User: What surface of the target does this nanobody cover? The target is a bacterial single-stranded DNA-binding protein.

Target: MVRFNRVIIAGNLVRDPEVRFLPSGTSVTNFTVAVNHTFRQNDDVREEVSYFDVVVFGRQGENCAEYLSKGRAVLVEGRLRQRRWETNDGQRRSKVEIVAQNVQFLGSPRSEGREEEPVVEPIVDETEEDIPF

Starting nanobody: EVQLQASGGGLVQPGGSLRLSCAASGIILSSYRTSWYRQAPGKQREVVATIYINGTTAYQDSVEGRFTISRDMAKNTVYLQMNSLKPEDTAVYFCNAYRIRGGGVEYWGQGTQVTVSS

Folding the sequences together gives this model.
Amino acid sequence: MVRFNRVIIAGNLVRDPEVRFLPSGTSVTNFTVAVNHTFRQNDDVREEVSYFDVVVFGRQGENCAEYLSKGRAVLVEGRLRQRRWETNDGQRRSKVEIVAQNVQFLGSPRSEGREEEPVVEPIVDETEEDIPF
Amino acid sequence: EVQLQASGGGLVQPGGSLRLSCAASGIILSSYRTSWYRQAPGKQREVVATIYINGTTAYQDSVEGRFTISRDMAKNTVYLQMNSLKPEDTAVYFCNAYRIRGGGVEYWGQGTQVTVSS
């Protein structure tokens, strides 16, 4: 039986994380990461932004809520999870989210600097062939 | 020596209110994530409310809107205001302080009994 499901992304939070507690008492933290991709197409610079929902269970998630906020950079390693459900009128819905295994806070503390820590700039990708492999 | 001393429990009728207090010594609560947990007989201990170092709060669904966690930094104390109490809230309530520094440092207080009965 083949079992392999891994994803790694880095990007910026679009809003502050939110924490809630499941009936079991397990904490669940949710946040959304914006990942930018810049490339050339027909001599124009194009930008593509993807938004990925991240779920972090337990204390690691609570740490995210405590130390992260809108705009902060993170690296998330985890797996993809598909949730499916039906609406009250019988429509089927699905959503893919990242269930995080590890979340690394990107950006260094400033020793004496104010809030001028580096902002991750969009990466300009010069390749015009974007063939995922 | 670090101590978390929980108090304020008691017997109350349904719909009543109680305020729990957890006074800390040996640590400064502003550096810790502070939580209230509860444990009913025969059940696992569960988190009720948490206040994070940055002041953000989170609640268990069953108590949201009825319970409020807060802290007083000058008194080095965390509180749980419990309103609209129900028999299902009957439990021993514990306070907890946690921070990630040093590989995760955690302290528990002694429990205080809350009983809600008609």

Reply: It covers a helical stretch bearing R59, E62, N63 and E66, and neighbouring strands bearing V19 and F21. Numbering is sequential along each chain, with no antibody scheme. Every structure and binding effect here is computed, not measured. The template is the best design so far, initially the starting nanobody.

User: If R33K in CDR1 is the only difference from the template, does binding stay the same?

Reply: No, it is predicted to decrease. The binder's R33 touches target E62, hydrogen-bonds to N63 and forms a salt bridge with E66. With lysine, no reliable pose emerges. The charge survives, so arginine's reach and broad hydrogen-bonding tip probably matter.

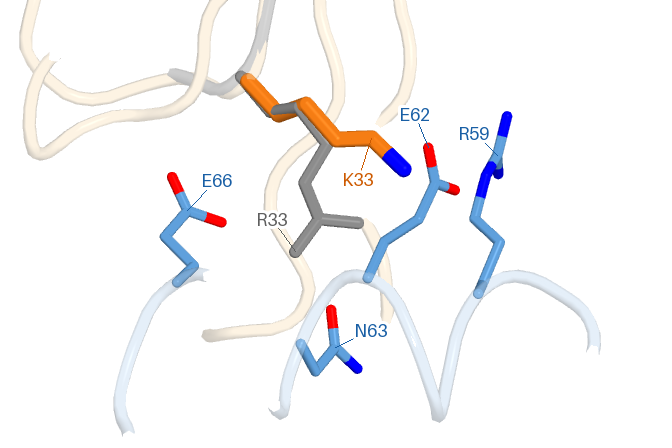
R33K, laid onto the earlier pose near E62, N63 and E66, with the old side chain gray, the new one orange and target residues blue. Only one of the repeated predictions is pictured each time, with dashes for its possible hydrogen bonds; only those that persist from model to model count as bonds in the text.

User: Claim: the variant with I53P in CDR2 and Y98K in CDR3 binds better than the template. Agree?

Reply: Disagree; predicted binding is worse. I53 rests against target E66 and hydrogen-bonds to it through the backbone, while Y98 lies against target R59. The variant's placement is uncertain. Proline lacks a backbone NH and lysine could repel R59, so either might be responsible.

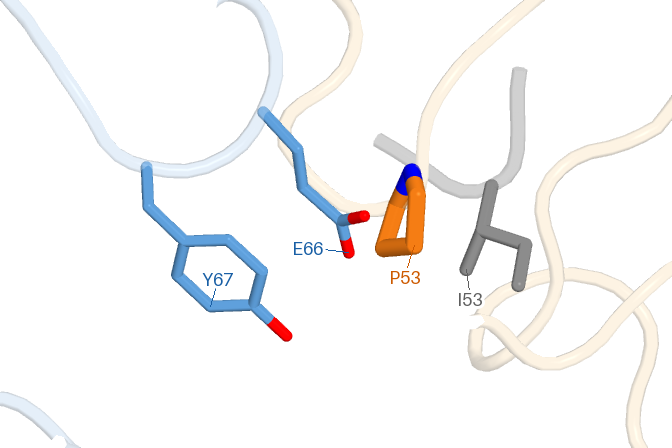
I53P beside target E66 and Y67.

User: What do R33K and the CDR2 mutation Y52K together do to complex formation?

Reply: It is predicted to be disfavoured. Y52 touches target V19, E62 and E66 and hydrogen-bonds to E62, and the variant has no dependable pose. R33K is already unfavourable alone, so the effect of Y52K is unclear.

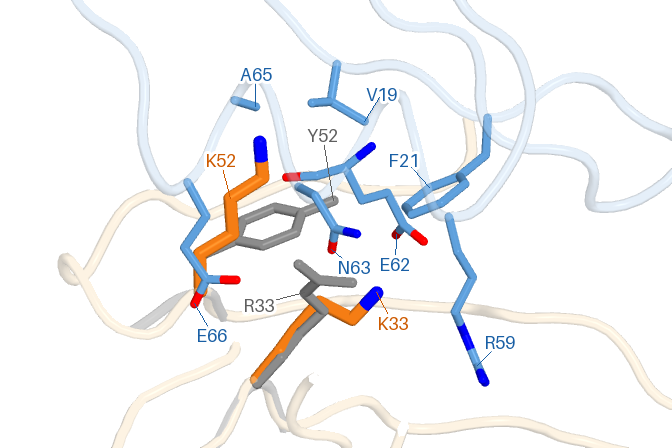
Y52K and R33K, laid onto the earlier pose near target V19, E62, N63 and E66.

User: Is binding unchanged with R33H and Y98R?

Reply: No, it is expected to fall, and the binder cannot be placed with confidence. Histidine is shorter than arginine and mostly neutral, a poor substitute opposite target E66. R98 would bring positive charge toward target R59. Either could hurt.

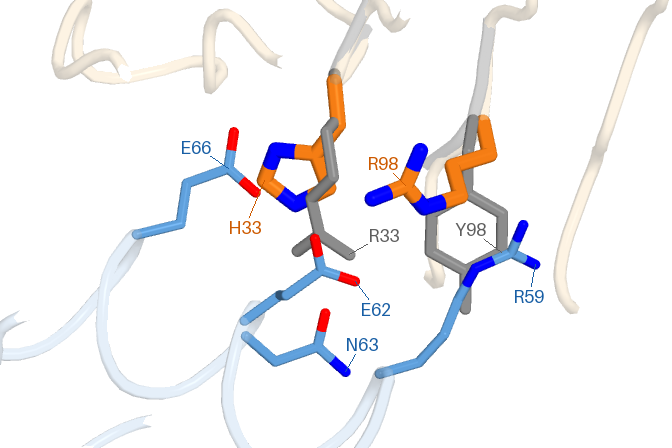
R33H and Y98R, laid onto the earlier pose near target R59, E62, N63 and E66.

User: Suppose I claim that Y52F with T56R, both in CDR2, beats the template.

Reply: I agree; predicted binding is far better, and this becomes the template. F52 gives up the hydrogen bond to target E62 but keeps tyrosine's packing and adds A65. T56 has no lasting contact, whereas R56 forms a salt bridge with target D16 and hydrogen-bonds to the backbone of A65 and L68. The binder's R33 also gains a salt bridge with E62, and its N54 a backbone hydrogen bond to E66. Arginine's reach plausibly helps, but neither mutation is tested alone.

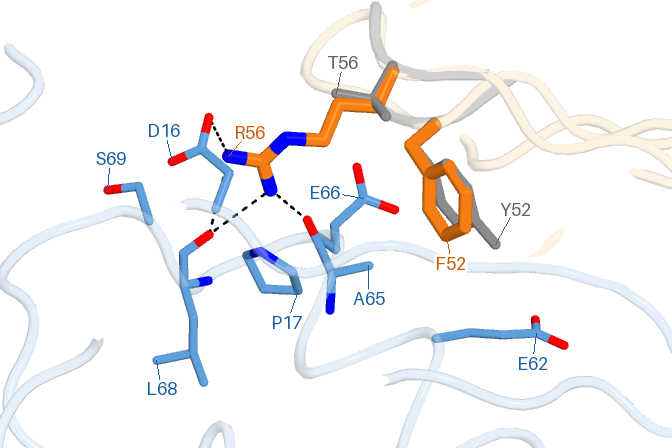
Y52F and T56R, with the old binder laid onto the new pose near target D16, E62, A65, E66 and L68.

User: How does complex formation respond to R33A plus R101H in CDR3?

Reply: It is predicted to be strongly disfavoured, with no trustworthy pose. Alanine cannot reproduce R33's salt bridges with target E62 and E66, and histidine probably weakens R101's salt bridge with target E116. Their shares of the loss are unknown.

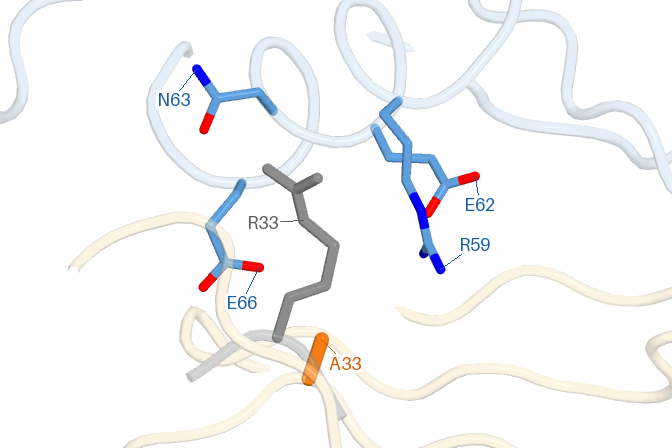
R33A beside target R59, E62, N63 and E66.

User: With I100F in CDR3 as the only change, does binding hold steady?

Reply: No, it is predicted to increase, so F100 joins the template. I100 touches only target Y67 at this stage, while the larger ring reaches both N63 and Y67, probably covering the helix more fully. The binder's R33 gains contact with E66 and its R101 with Y67, though N54 loses its backbone hydrogen bond to E66.

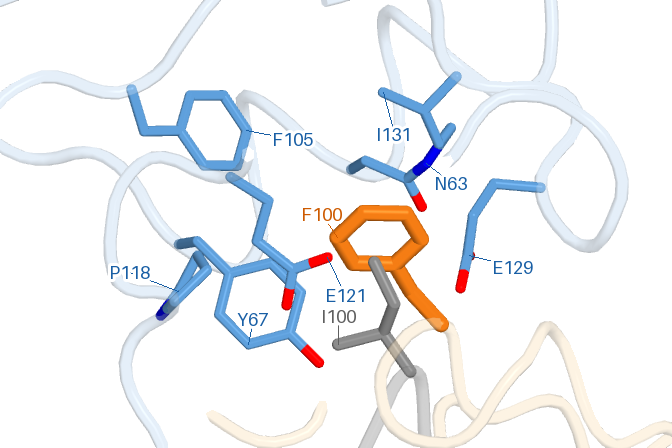
I100F with nearby target residues, including N63, Y67 and F105.

User: Agree or disagree: F52N with F100R makes a better binder.

Reply: Disagree; it is modelled as far worse, without a settled pose. F52 lies against target V19, E62, A65 and E66, and F100 against N63 and Y67. Trading both rings for polar or charged groups likely sacrifices that packing.

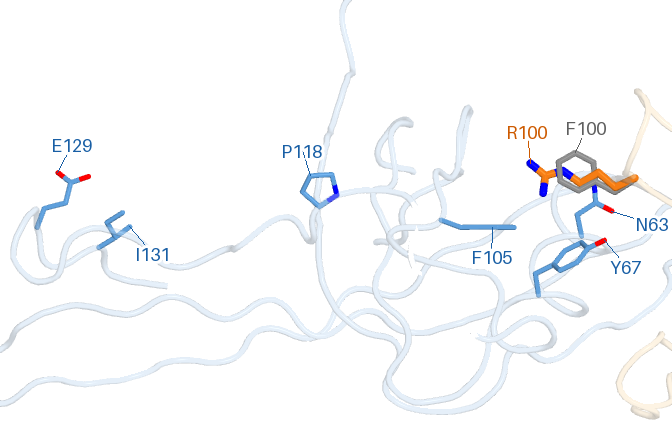
F100R with nearby target residues, including N63, Y67 and F105.

User: What is the outcome of G104R in CDR3?

Reply: Complex formation is predicted to be about unaffected, and the template stays. Neither residue holds a contact with the target. The binder's R101 gains a backbone hydrogen bond to Y67 but nears the like-charged R72, and R33 loses its packing against N63, with no evident net effect.

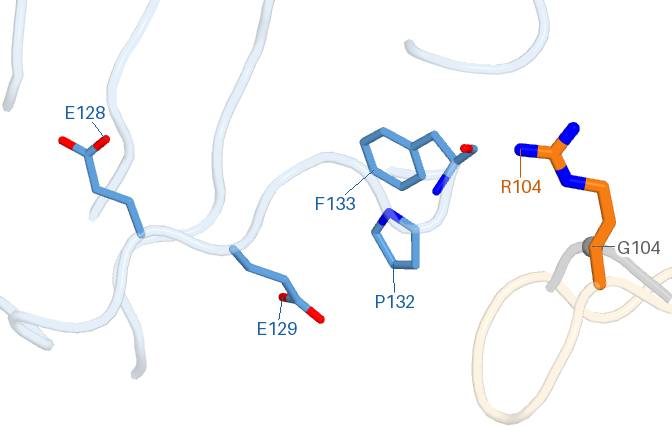
G104R near target E128, E129, P132 and F133.

User: Does binding remain the same with F52Q and R56Y?

Reply: No, it is predicted to drop sharply, and no convincing pose emerges. Glutamine replaces the ring beside target V19 with a flexible polar chain, and tyrosine cannot form R56's salt bridge with D16. Both losses could contribute.

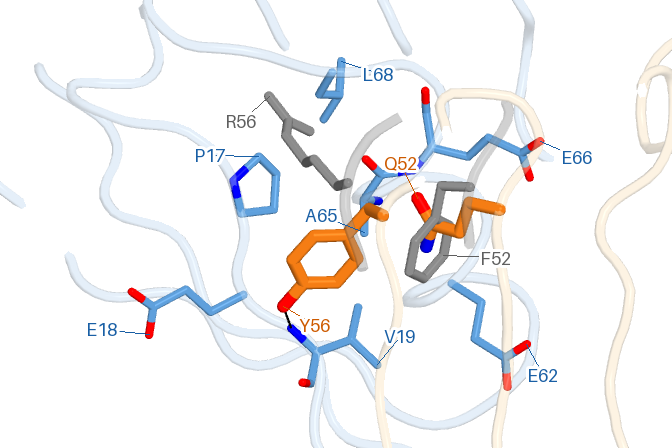
F52Q and R56Y near target P17, V19, E62, A65, E66 and L68.

User: Claim: R33Q alone improves on the template. Agree?

Reply: Disagree; computed binding is worse. Q33 hydrogen-bonds to target E62, but arginine's salt bridges with E62 and E66 and its hydrogen bond to N63 are gone. The binder's N54 regains its backbone bond to E66, while R101 leaves Y67. Taken with R33K, this suggests the site wants both arginine's charge and its shape.

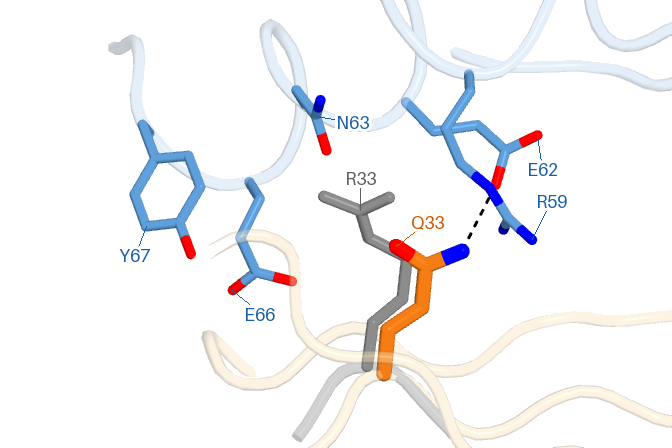
R33Q beside target R59, E62, N63, E66 and Y67.

User: What happens to complex formation with R56S and the CDR3 mutation G103H?

Reply: It is predicted to be disfavoured. S56 makes no lasting contact, losing arginine's links to target D16, A65 and L68, and the binder shifts position. G103 only grazes target E129, and H103 grazes E121. Serine's short reach is the likelier cause, though it is not isolated.

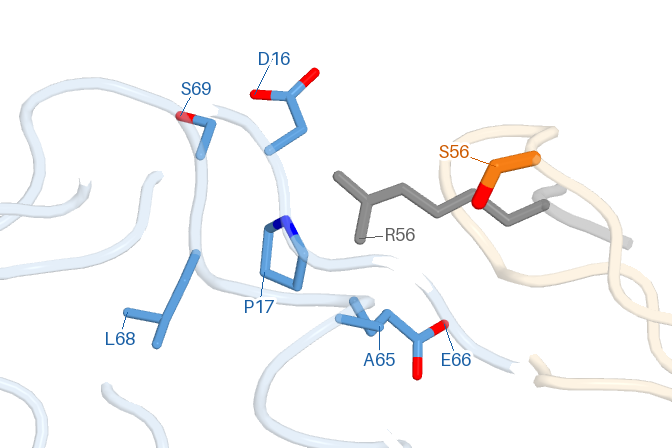
R56S near target D16, P17, A65, E66 and L68.

User: If only A58I in CDR2 and G102P in CDR3 differ, is binding the same?

Reply: No, it is expected to increase, and both mutations enter the template. A58 touches target V19 and F21; the bulkier isoleucine adds R20, plausibly fitting this largely nonpolar strand surface better. Position 102 has no steady contact either way, though proline might stiffen the loop, so the credit cannot be divided. The binder's R56 gains contact with V19 and a hydrogen bond to P17's backbone, while T50 leaves F21 and R33 loses packing against N63 and E66.

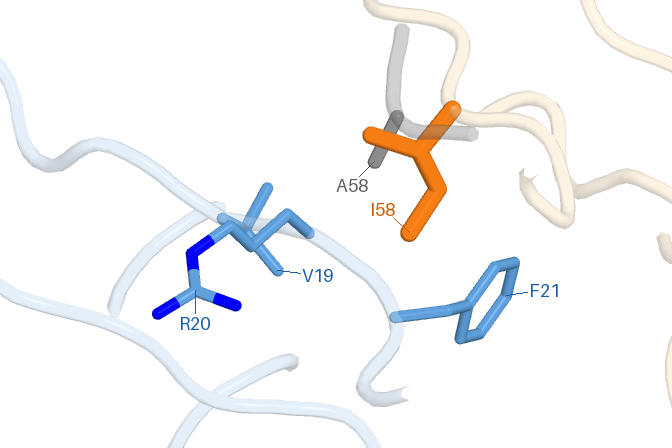
A58I beside target V19, R20 and F21.

User: Say I claim that R33Q with F52V is the better binder.

Reply: I disagree; predicted binding is far worse, and the pose is uncertain. Glutamine cannot form the salt bridges with target E62 and E66, and valine is probably too small to span V19 and the helix as F52 does. R33Q hurts alone on an earlier template, so valine's share is unclear.

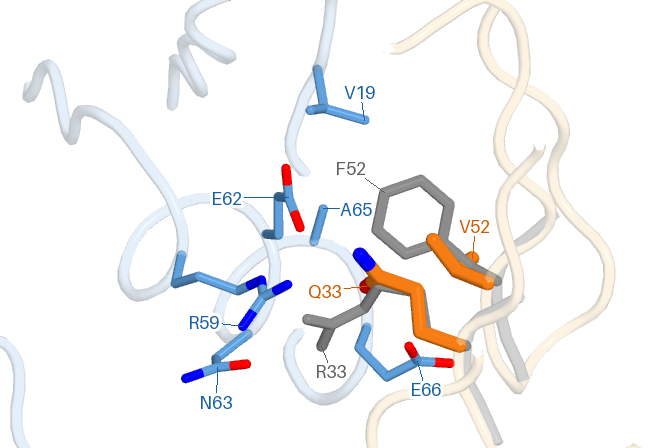
R33Q and F52V, laid onto the earlier pose near target V19, E62, N63 and E66.

User: How do S31D and Y32F in CDR1 affect complex formation?

Reply: It is predicted to be essentially unaffected, so the template is kept. Neither position keeps a target contact before or after, which probably explains the tolerance.

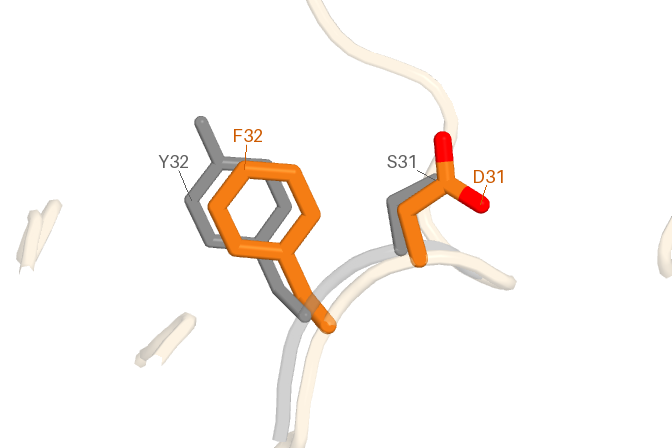
S31D and Y32F, with no target residue close enough to draw.

User: Is binding preserved with F52D and the CDR3 mutation E106D?

Reply: No, it is predicted to fall steeply. D52 loses contact with target V19 and E62 and sets a negative charge against E66. D106 keeps E106's salt bridge with target R59, so position 52 is the likelier cause. The binder's R56 also trades P17 and V19 for A65's backbone, and R33's added contacts with E62 and E66 evidently do not compensate.

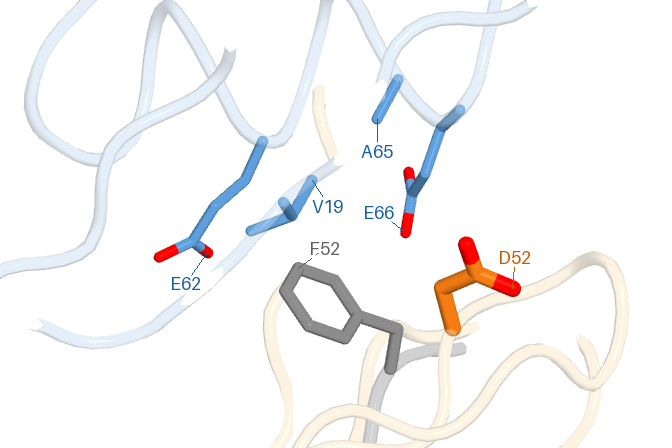
F52D beside target V19, E62, A65 and E66.

User: Which design is best overall, and what does this target want?

Reply: The best carries Y52F, T56R, A58I, I100F and G102P. It has a confidently modelled interface and is predicted to bind far better than the starting nanobody.

Final nanobody: EVQLQASGGGLVQPGGSLRLSCAASGIILSSYRTSWYRQAPGKQREVVATIFINGRTIYQDSVEGRFTISRDMAKNTVYLQMNSLKPEDTAVYFCNAYRFRPGGVEYWGQGTQVTVSS

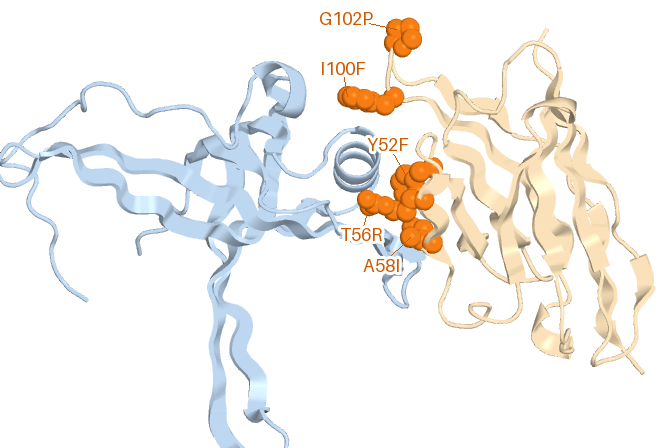
The whole final complex, with the target pale blue, the binder pale orange and side chains that differ from the start as orange spheres.

The predictions favor arginine at binder position 33, engaging target E62, N63 and E66, and phenylalanine at 52, lying between V19 and the helix. They favor a larger nonpolar side chain at 58 against V19 to F21, phenylalanine at 100 against N63 and Y67, and arginine at 56, which ends up reaching P17 and V19. The preferences at 52, 56 and 58 rest on paired mutations.

The best design also retains V47 against target F21 and G25, I53 and N54 hydrogen-bonding around E66, and Y98 and an acidic residue at 106 against R59. The predictions argue against replacing R33, even with lysine, and, less directly, against small, polar or charged residues at 52 and positive charge at 98. The mutations at 31, 32 and 104, which make no steady contact, offer no predicted gain.